# A minibinder against a bacterial short-chain dehydrogenase-reductase

The target is a bacterial protein annotated as a short-chain dehydrogenase-reductase. Its site combines largely hydrophobic helical surfaces with a loop carrying prolines and charged residues.

Target sequence: MSQEKHDLGREYYKKVYADTLPEMPERGKFAFFDYMLETLFGTLWADEESLSIRDRRLVILGVIMSVGSNDLFSIQARAALMNKELSLKELEQIIITGTQYCGYPKVAAFNAILKELMDEFPENK

The starting binder, 74 residues in four helices: SPPTDDDARELMKFLFDAFEEAKENGPTPSTYDEIYERAKRRFPKFSDQDLELFFIFMKMLPGLNPESLRRFLQ

Here is the predicted structure of the unmutated complex.
């Protein structure tokens, strides 16, 4: 609907995922992505005054840990490291917290993902 | 011909159902790769890039499923 919100949404899509995900389809191609760009990215994520990108990411990491999705965790954790929102030490503590509240079976693989990220980001100890 | 929003709704329905079935049956390491390959074969109109985006965000954002999108568009 709003060109302004769409453009802002594309900016925040790239920012939130540290430009690691594919480019979104052109405006008008798919209503699903038009809606997502305008609302999720151009309104929710863009409202840094209400809640920072870092804090929103912490909420989402909690949700992902409760679901137990390895690929979604990897996407979010990598973006957080590239954007310098979180350190590897903080990610370790997030996993420890998640283990207590979500249970070990759901988060067991995330330690392996953290180990891979430690190799990828050796300067972020 | 390029995919339409009707094609996208069918893809989203397929992915939603496949993800729910996987959760109910206990996914193995290859389950999601198999779902992706099935989607690619079933929906050849979609570019690999667009298909990947649907796959990621349908999995990440269960609140943005075909039913929720339908209610939004009304």

Every structure and outcome here comes from computation rather than measurement. Each step mutates the template, the best design so far, and only an improvement replaces it. Mutations are always in the binder; residues in three-letter form are the target's unless marked otherwise.

## The edges of the site

Step 1 changes asparagine 25 to arginine and glutamine 49 to asparagine. Only the glutamine touches the target, lying against Pro22 and hydrogen-bonding to the Glu23 backbone. Of the two designs, the better predicted binder is the variant, which becomes the template. The shorter amide keeps the hydrogen bond but leaves Pro22, and the arginine finds no partner, so the contacts don't explain the gain.

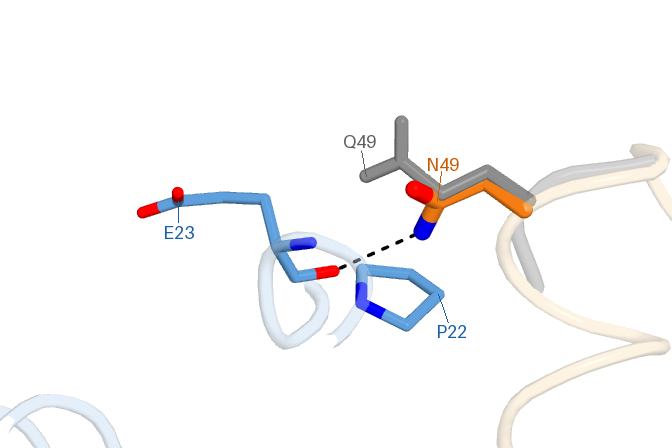
Glutamine 49 to asparagine, with the old side chain gray, the new one orange, and target Pro22 and Glu23 blue. In every panel, a dashed line is a polar contact in that particular model; the text follows the consensus of the predictions, so the two can differ.

Step 2 changes serine 47 to glutamate, methionine 60 to serine and glycine 63 to valine. Only the methionine has a partner, Leu72. These mutations are predicted to make the binder less potent. The glutamate pairs with Lys29, the valine meets Val63 and Val67, and the serine still reaches Leu72. However, binder Leu64 and Leu69 leave Phe32, which may outweigh the additions.

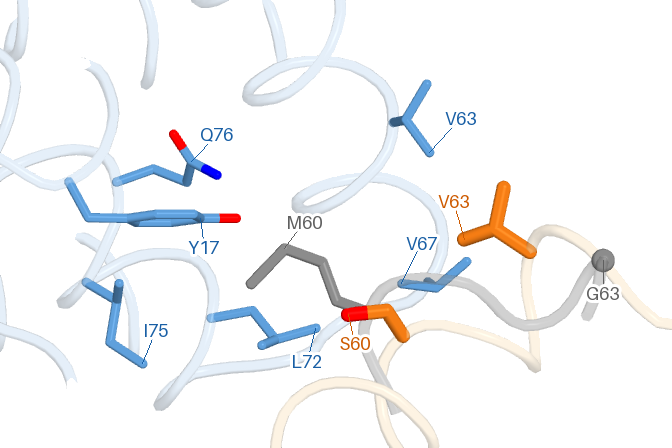
Methionine 60 to serine and glycine 63 to valine, with target Val63, Val67 and Leu72.

Step 3 changes aspartate 50 to leucine, lysine 59 to alanine and methionine 60 to phenylalanine. The aspartate and lysine form salt bridges with Lys29 and Asp71 respectively, and the methionine rests on Leu72. This form is modelled to grip less tightly. The ring reaches Ile60 and Ile64, but probably cannot repay the loss of both bridges.

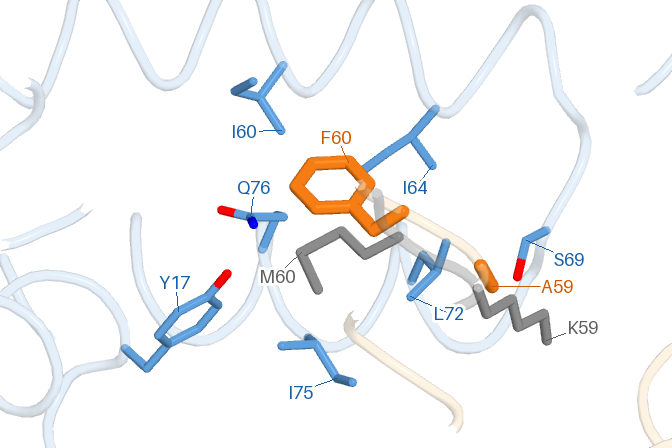
Methionine 60 to phenylalanine and lysine 59 to alanine, with target Ile60, Ile64, Ser69 and Leu72.

Step 4 changes aspartate 5 to valine, glutamate 52 to tyrosine and leucine 61 to tyrosine. The aspartate hydrogen-bonds to the Ala31 backbone, the glutamate touches Pro22, and the leucine meets Met36 and Leu40. The better computed binder is the template. Valine cannot make that hydrogen bond, and binder Tyr61 loses Leu40; either could contribute.

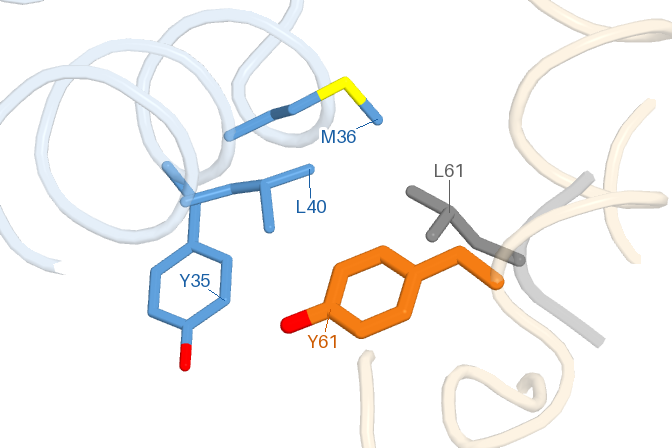
Leucine 61 to tyrosine, with target Tyr35, Met36 and Leu40.

## The central pocket and its rim

Step 5 changes phenylalanine 57 to histidine, lysine 59 to histidine and phenylalanine 72 to alanine. Binder Phe57 fills a pocket including Tyr13, Tyr17, Met24 and Met36, the lysine pairs with Asp71, and binder Phe72 leans on Tyr35. The mutations are expected to weaken binding. The bridge disappears, the alanine only grazes Tyr35, and binder His57 loses Tyr17, Phe32 and Phe41 while gaining Phe33. A smaller, polar ring probably suits this greasy pocket poorly.

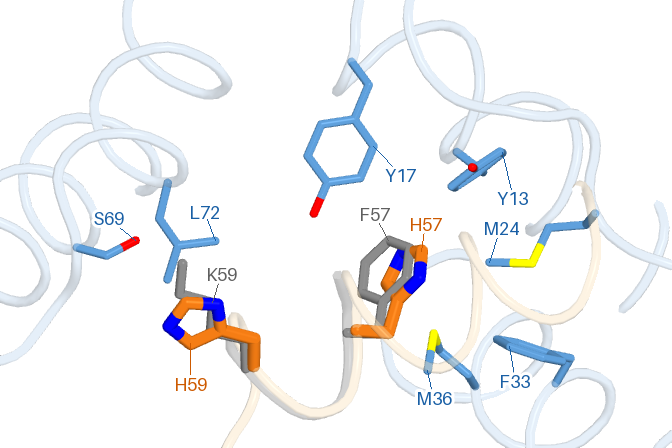
Phenylalanine 57 and lysine 59 to histidine, with target Tyr13, Tyr17, Met36 and Leu72.

Step 6 changes tyrosine 32 to lysine and lysine 59 to histidine. The tyrosine has no lasting contact, while the original lysine engages Ser69, Asp71 and Leu72. The predicted grip is looser. The histidine loses those partners, and binder Lys32 takes over the Asp71 bridge, apparently without making up the difference.

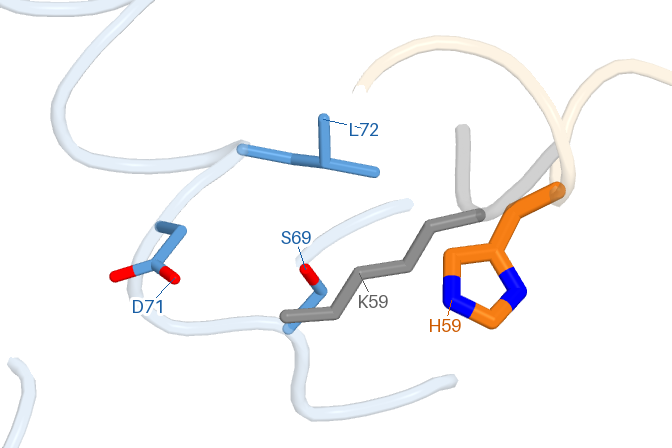
Lysine 59 to histidine, with target Ser69, Asp71 and Leu72.

Step 7 changes methionine 58 to isoleucine, methionine 60 to glutamate and phenylalanine 72 to alanine. The originals touch Phe32, Leu72 and Tyr35 respectively. Neither design is clearly the better predicted binder, so the template stays. The isoleucine and alanine meet Phe32, and the glutamate adds a hydrogen bond to Tyr17, perhaps offsetting lost packing on Tyr35.

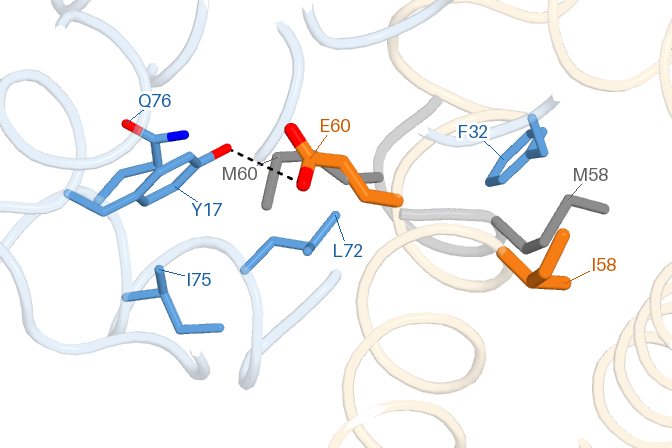
Methionine 60 to glutamate and methionine 58 to isoleucine, with target Tyr17, Phe32 and Leu72.

Step 8 changes aspartate 5 to threonine, aspartate 50 to threonine and phenylalanine 57 to isoleucine. These hold the Ala31 backbone, Lys29 and the central pocket respectively. The mutations are predicted to leave the binder far less potent. It cannot be placed reliably on the target, so there are no new contacts to interpret.

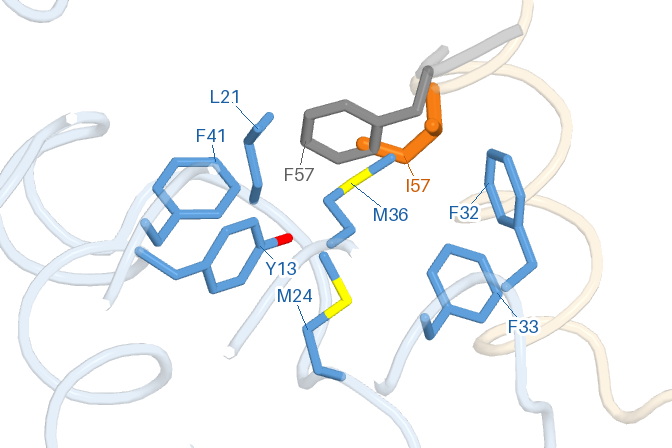
Phenylalanine 57 to isoleucine, with target Tyr13, Met24, Phe32 and Met36.

## The scaffold and the hydrophobic face

Step 9 changes arginine 41 to lysine, proline 62 to serine and arginine 71 to alanine, none in steady contact with the target. This form is modelled to grip more tightly and becomes the template. The new residues make no steady contacts either, but binder Phe57 gains Phe33, and binder Leu61 replaces binder Met58, Leu64 and Leu69 against target Phe32. Removing a proline may relax the third helix, though that mutation is not tested alone.

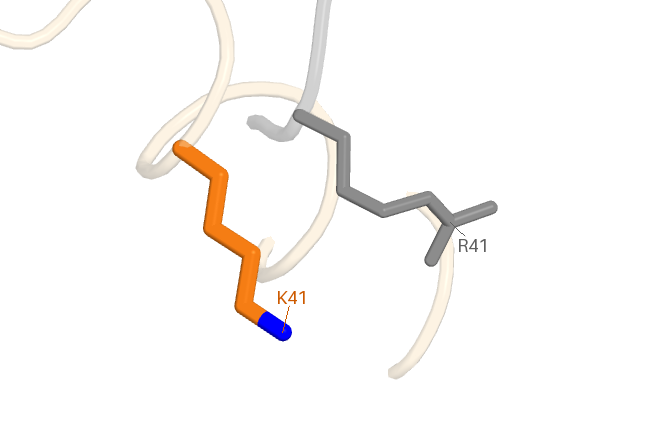
Arginine 41 to lysine, with no target residue near enough to draw.

Step 10 changes threonine 4 to asparagine, phenylalanine 46 to tyrosine and leucine 64 to alanine. The threonine grazes Phe30, the phenylalanine lies against it, and the leucine brushes Val63 and Val67. The template is the better predicted binder. The mutated positions keep their contacts and offer little explanation, although binder Phe57 slips off Phe33.

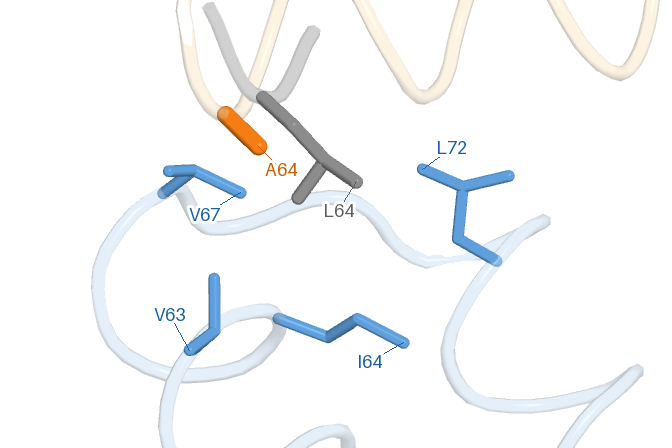
Leucine 64 to alanine, with target Val63, Ile64, Val67 and Leu72.

Step 11 changes phenylalanine 46 to tyrosine, phenylalanine 54 to serine and phenylalanine 57 to leucine. The first touches Phe30, the second the cluster of Phe30, Phe32 and Phe33, and the third the central pocket. Together they are expected to weaken binding greatly. No trustworthy bound arrangement emerges, plausibly because two interface rings are removed at once.

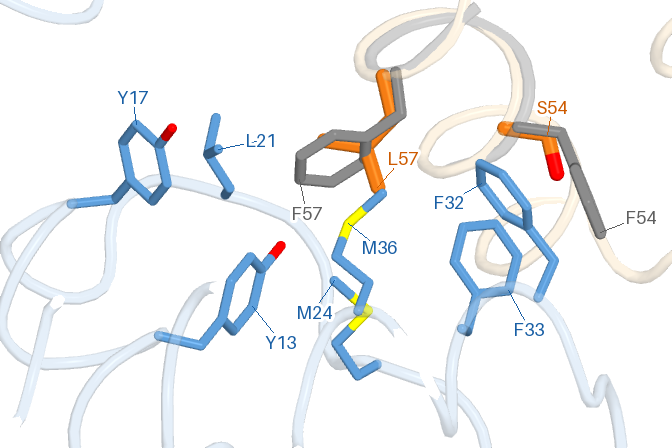
Phenylalanine 57 to leucine and phenylalanine 54 to serine, with target Tyr13, Phe32, Phe33 and Met36.

Step 12 changes serine 47 to glutamate, methionine 60 to glutamine and leucine 64 to tyrosine. The serine has no partner, the methionine touches Leu72, and the leucine skims Val63 and Val67. This form has a tighter computed grip and becomes the template.

The glutamate bridges to Lys29, the glutamine hydrogen-bonds to Tyr17 while lying along Leu72 and Ile75, and the tyrosine covers Ile60, Val63, Ile64 and Leu72. Similar polar links appear in steps 2 and 7 without a net gain. That suggests the large ring helps by filling an underused hydrophobic patch, but the credit cannot be separated.

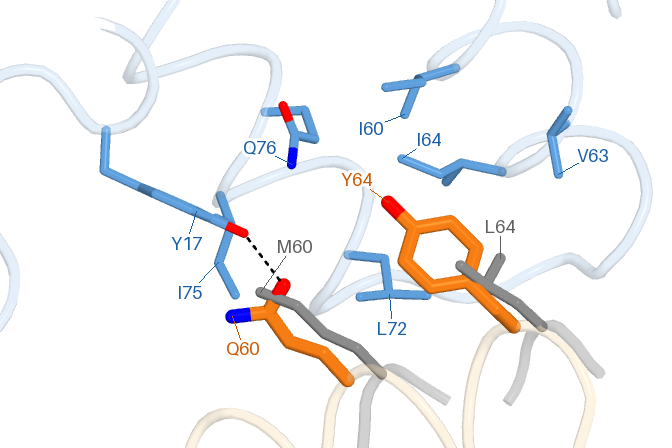
Leucine 64 to tyrosine and methionine 60 to glutamine, with target Tyr17, Ile60, Ile64 and Leu72.

## The target loop and neighboring aromatics

Step 13 changes glutamate 47 to arginine and leucine 53 to serine. The glutamate pairs with Lys29, and the leucine nestles among Pro22, Met24, Pro25 and Phe33. The better modelled binder is the template. The arginine bridges to Glu26 but brings positive charge near Lys29, while the serine bonds to the Glu23 backbone but loses Pro22 and Met24. Repulsion and reduced packing probably outweigh the new bonds.

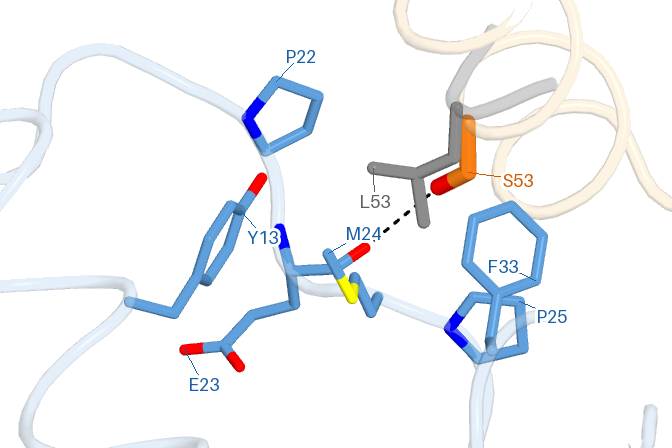
Leucine 53 to serine, with target Pro22, Glu23, Met24 and Pro25.

Step 14 changes leucine 53 to arginine, phenylalanine 57 to valine and tyrosine 64 to leucine. These occupy the loop, the central pocket and the Ile64 patch respectively. The mutations are predicted to make the binder far less potent. The arginine keeps its loop contacts and bonds to Tyr13, but the valine misses both pocket tyrosines and the new leucine loses Ile60 and Val63. Both smaller residues likely leave space unfilled.

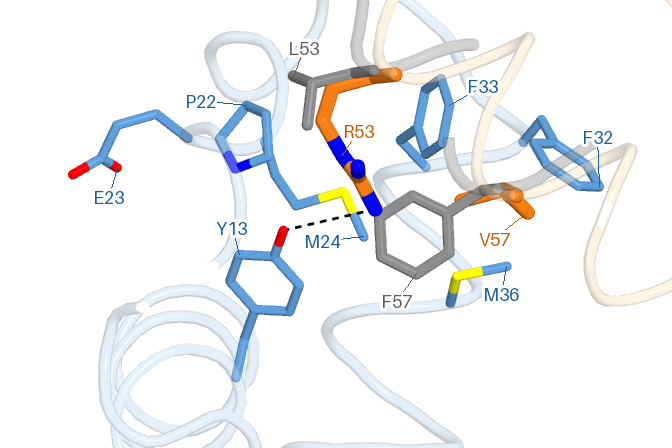
Leucine 53 to arginine and phenylalanine 57 to valine, with target Tyr13, Met24, Phe33 and Met36.

Step 15 changes phenylalanine 54 to serine, lysine 59 to leucine and phenylalanine 72 to tyrosine. Their respective partners are the phenylalanine cluster, Asp71 and Phe32. This form is expected to grip far less tightly. The tyrosine keeps Phe32, but the serine scarcely reaches Phe33, and the leucine meets Asp71 without balancing its charge. Both losses plausibly matter.

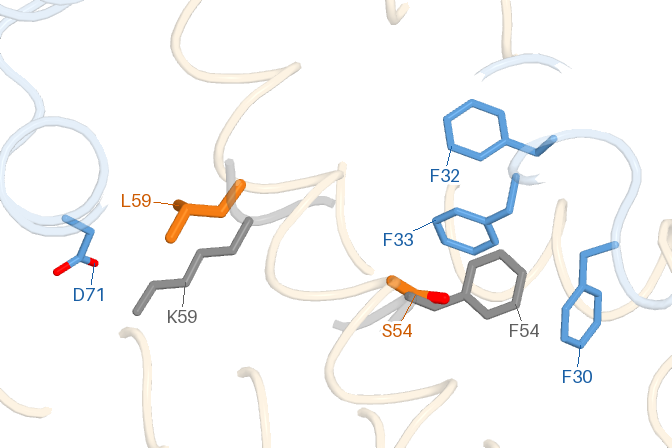
Phenylalanine 54 to serine and lysine 59 to leucine, with target Phe30, Phe32, Phe33 and Asp71.

Step 16 changes aspartate 50 to glutamate, phenylalanine 54 to isoleucine and phenylalanine 57 to asparagine. The aspartate engages Lys29 and Phe30, and the rings fill the cluster and pocket. The template is by far the better predicted binder. The new glutamate holds Lys29 as binder Glu47 lets go. The isoleucine retains only Phe33, and the asparagine only Phe33 and Met36, pointing to lost aromatic packing.

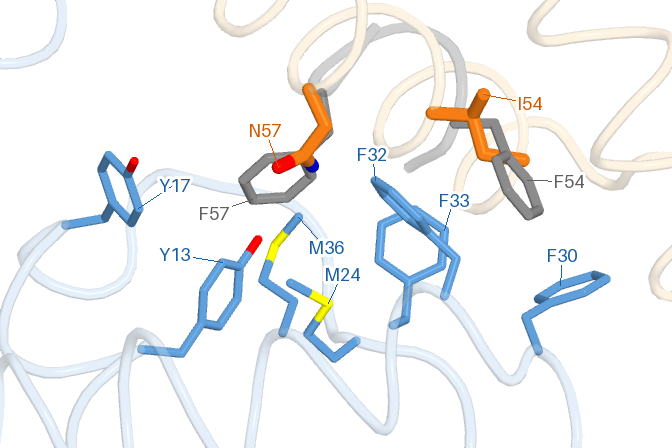
Phenylalanine 57 to asparagine and phenylalanine 54 to isoleucine, with target Tyr13, Phe30, Phe33 and Met36.

Step 17 changes leucine 53 to phenylalanine and phenylalanine 72 to methionine. The leucine sits against the loop, and the original phenylalanine against Phe32. The pair is computed to weaken binding greatly. The methionine keeps Phe32, but the new ring loses Pro22. Binder Met12 and Phe54 also leave target Phe32, and binder Phe57 leaves Tyr13, so extra bulk at position 53 may be displacing its neighbors.

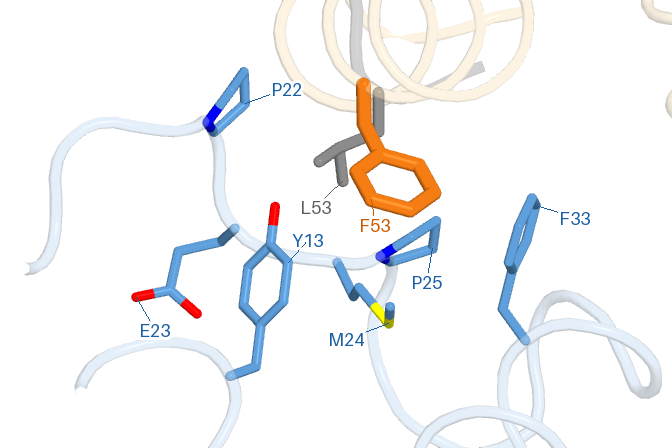
Leucine 53 to phenylalanine, with target Tyr13, Pro22, Met24 and Phe33.

## The whole interface

The best design is the step 12 template, which also carries the mutations of steps 1 and 9. It is predicted to bind far better than the start, with a confidently modelled interface.

Final sequence: SPPTDDDARELMKFLFDAFEEAKERGPTPSTYDEIYERAKKRFPKFEDNDLELFFIFMKQLSGYNPESLRAFLQ

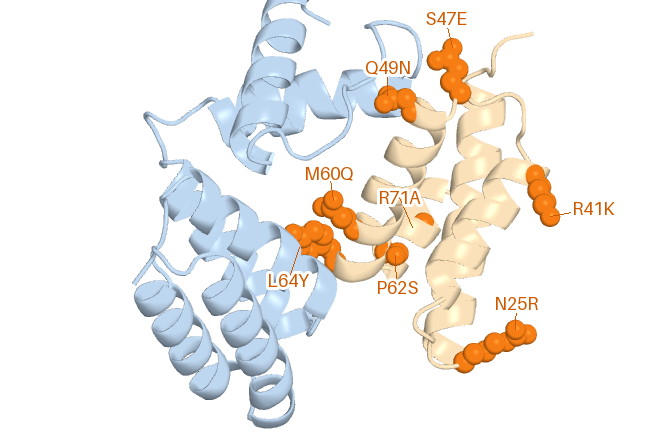
The final complex, with the target pale blue, the binder pale orange and side chains that differ from the start as orange spheres.

The predictions favor a helix presenting leucine at binder position 53 to the loop, phenylalanine at 54 to the aromatic cluster, phenylalanine at 57 to the central pocket, and tyrosine at 64 to the patch around target Ile64. Around this core, they favor acids at 47 and 50 facing Lys29, lysine at 59 facing Asp71, and hydrogen-bonding side chains at 5, 49 and 60 for the Ala31 backbone, the Glu23 backbone and Tyr17 respectively.

They argue against shrinking the central rings, replacing the leucine at 53, or trading salt bridges for hydrophobic residues. Since every step combines mutations, these preferences are inferences, best supported at positions 53, 54 and 57, where every replacement accompanies weaker predicted binding.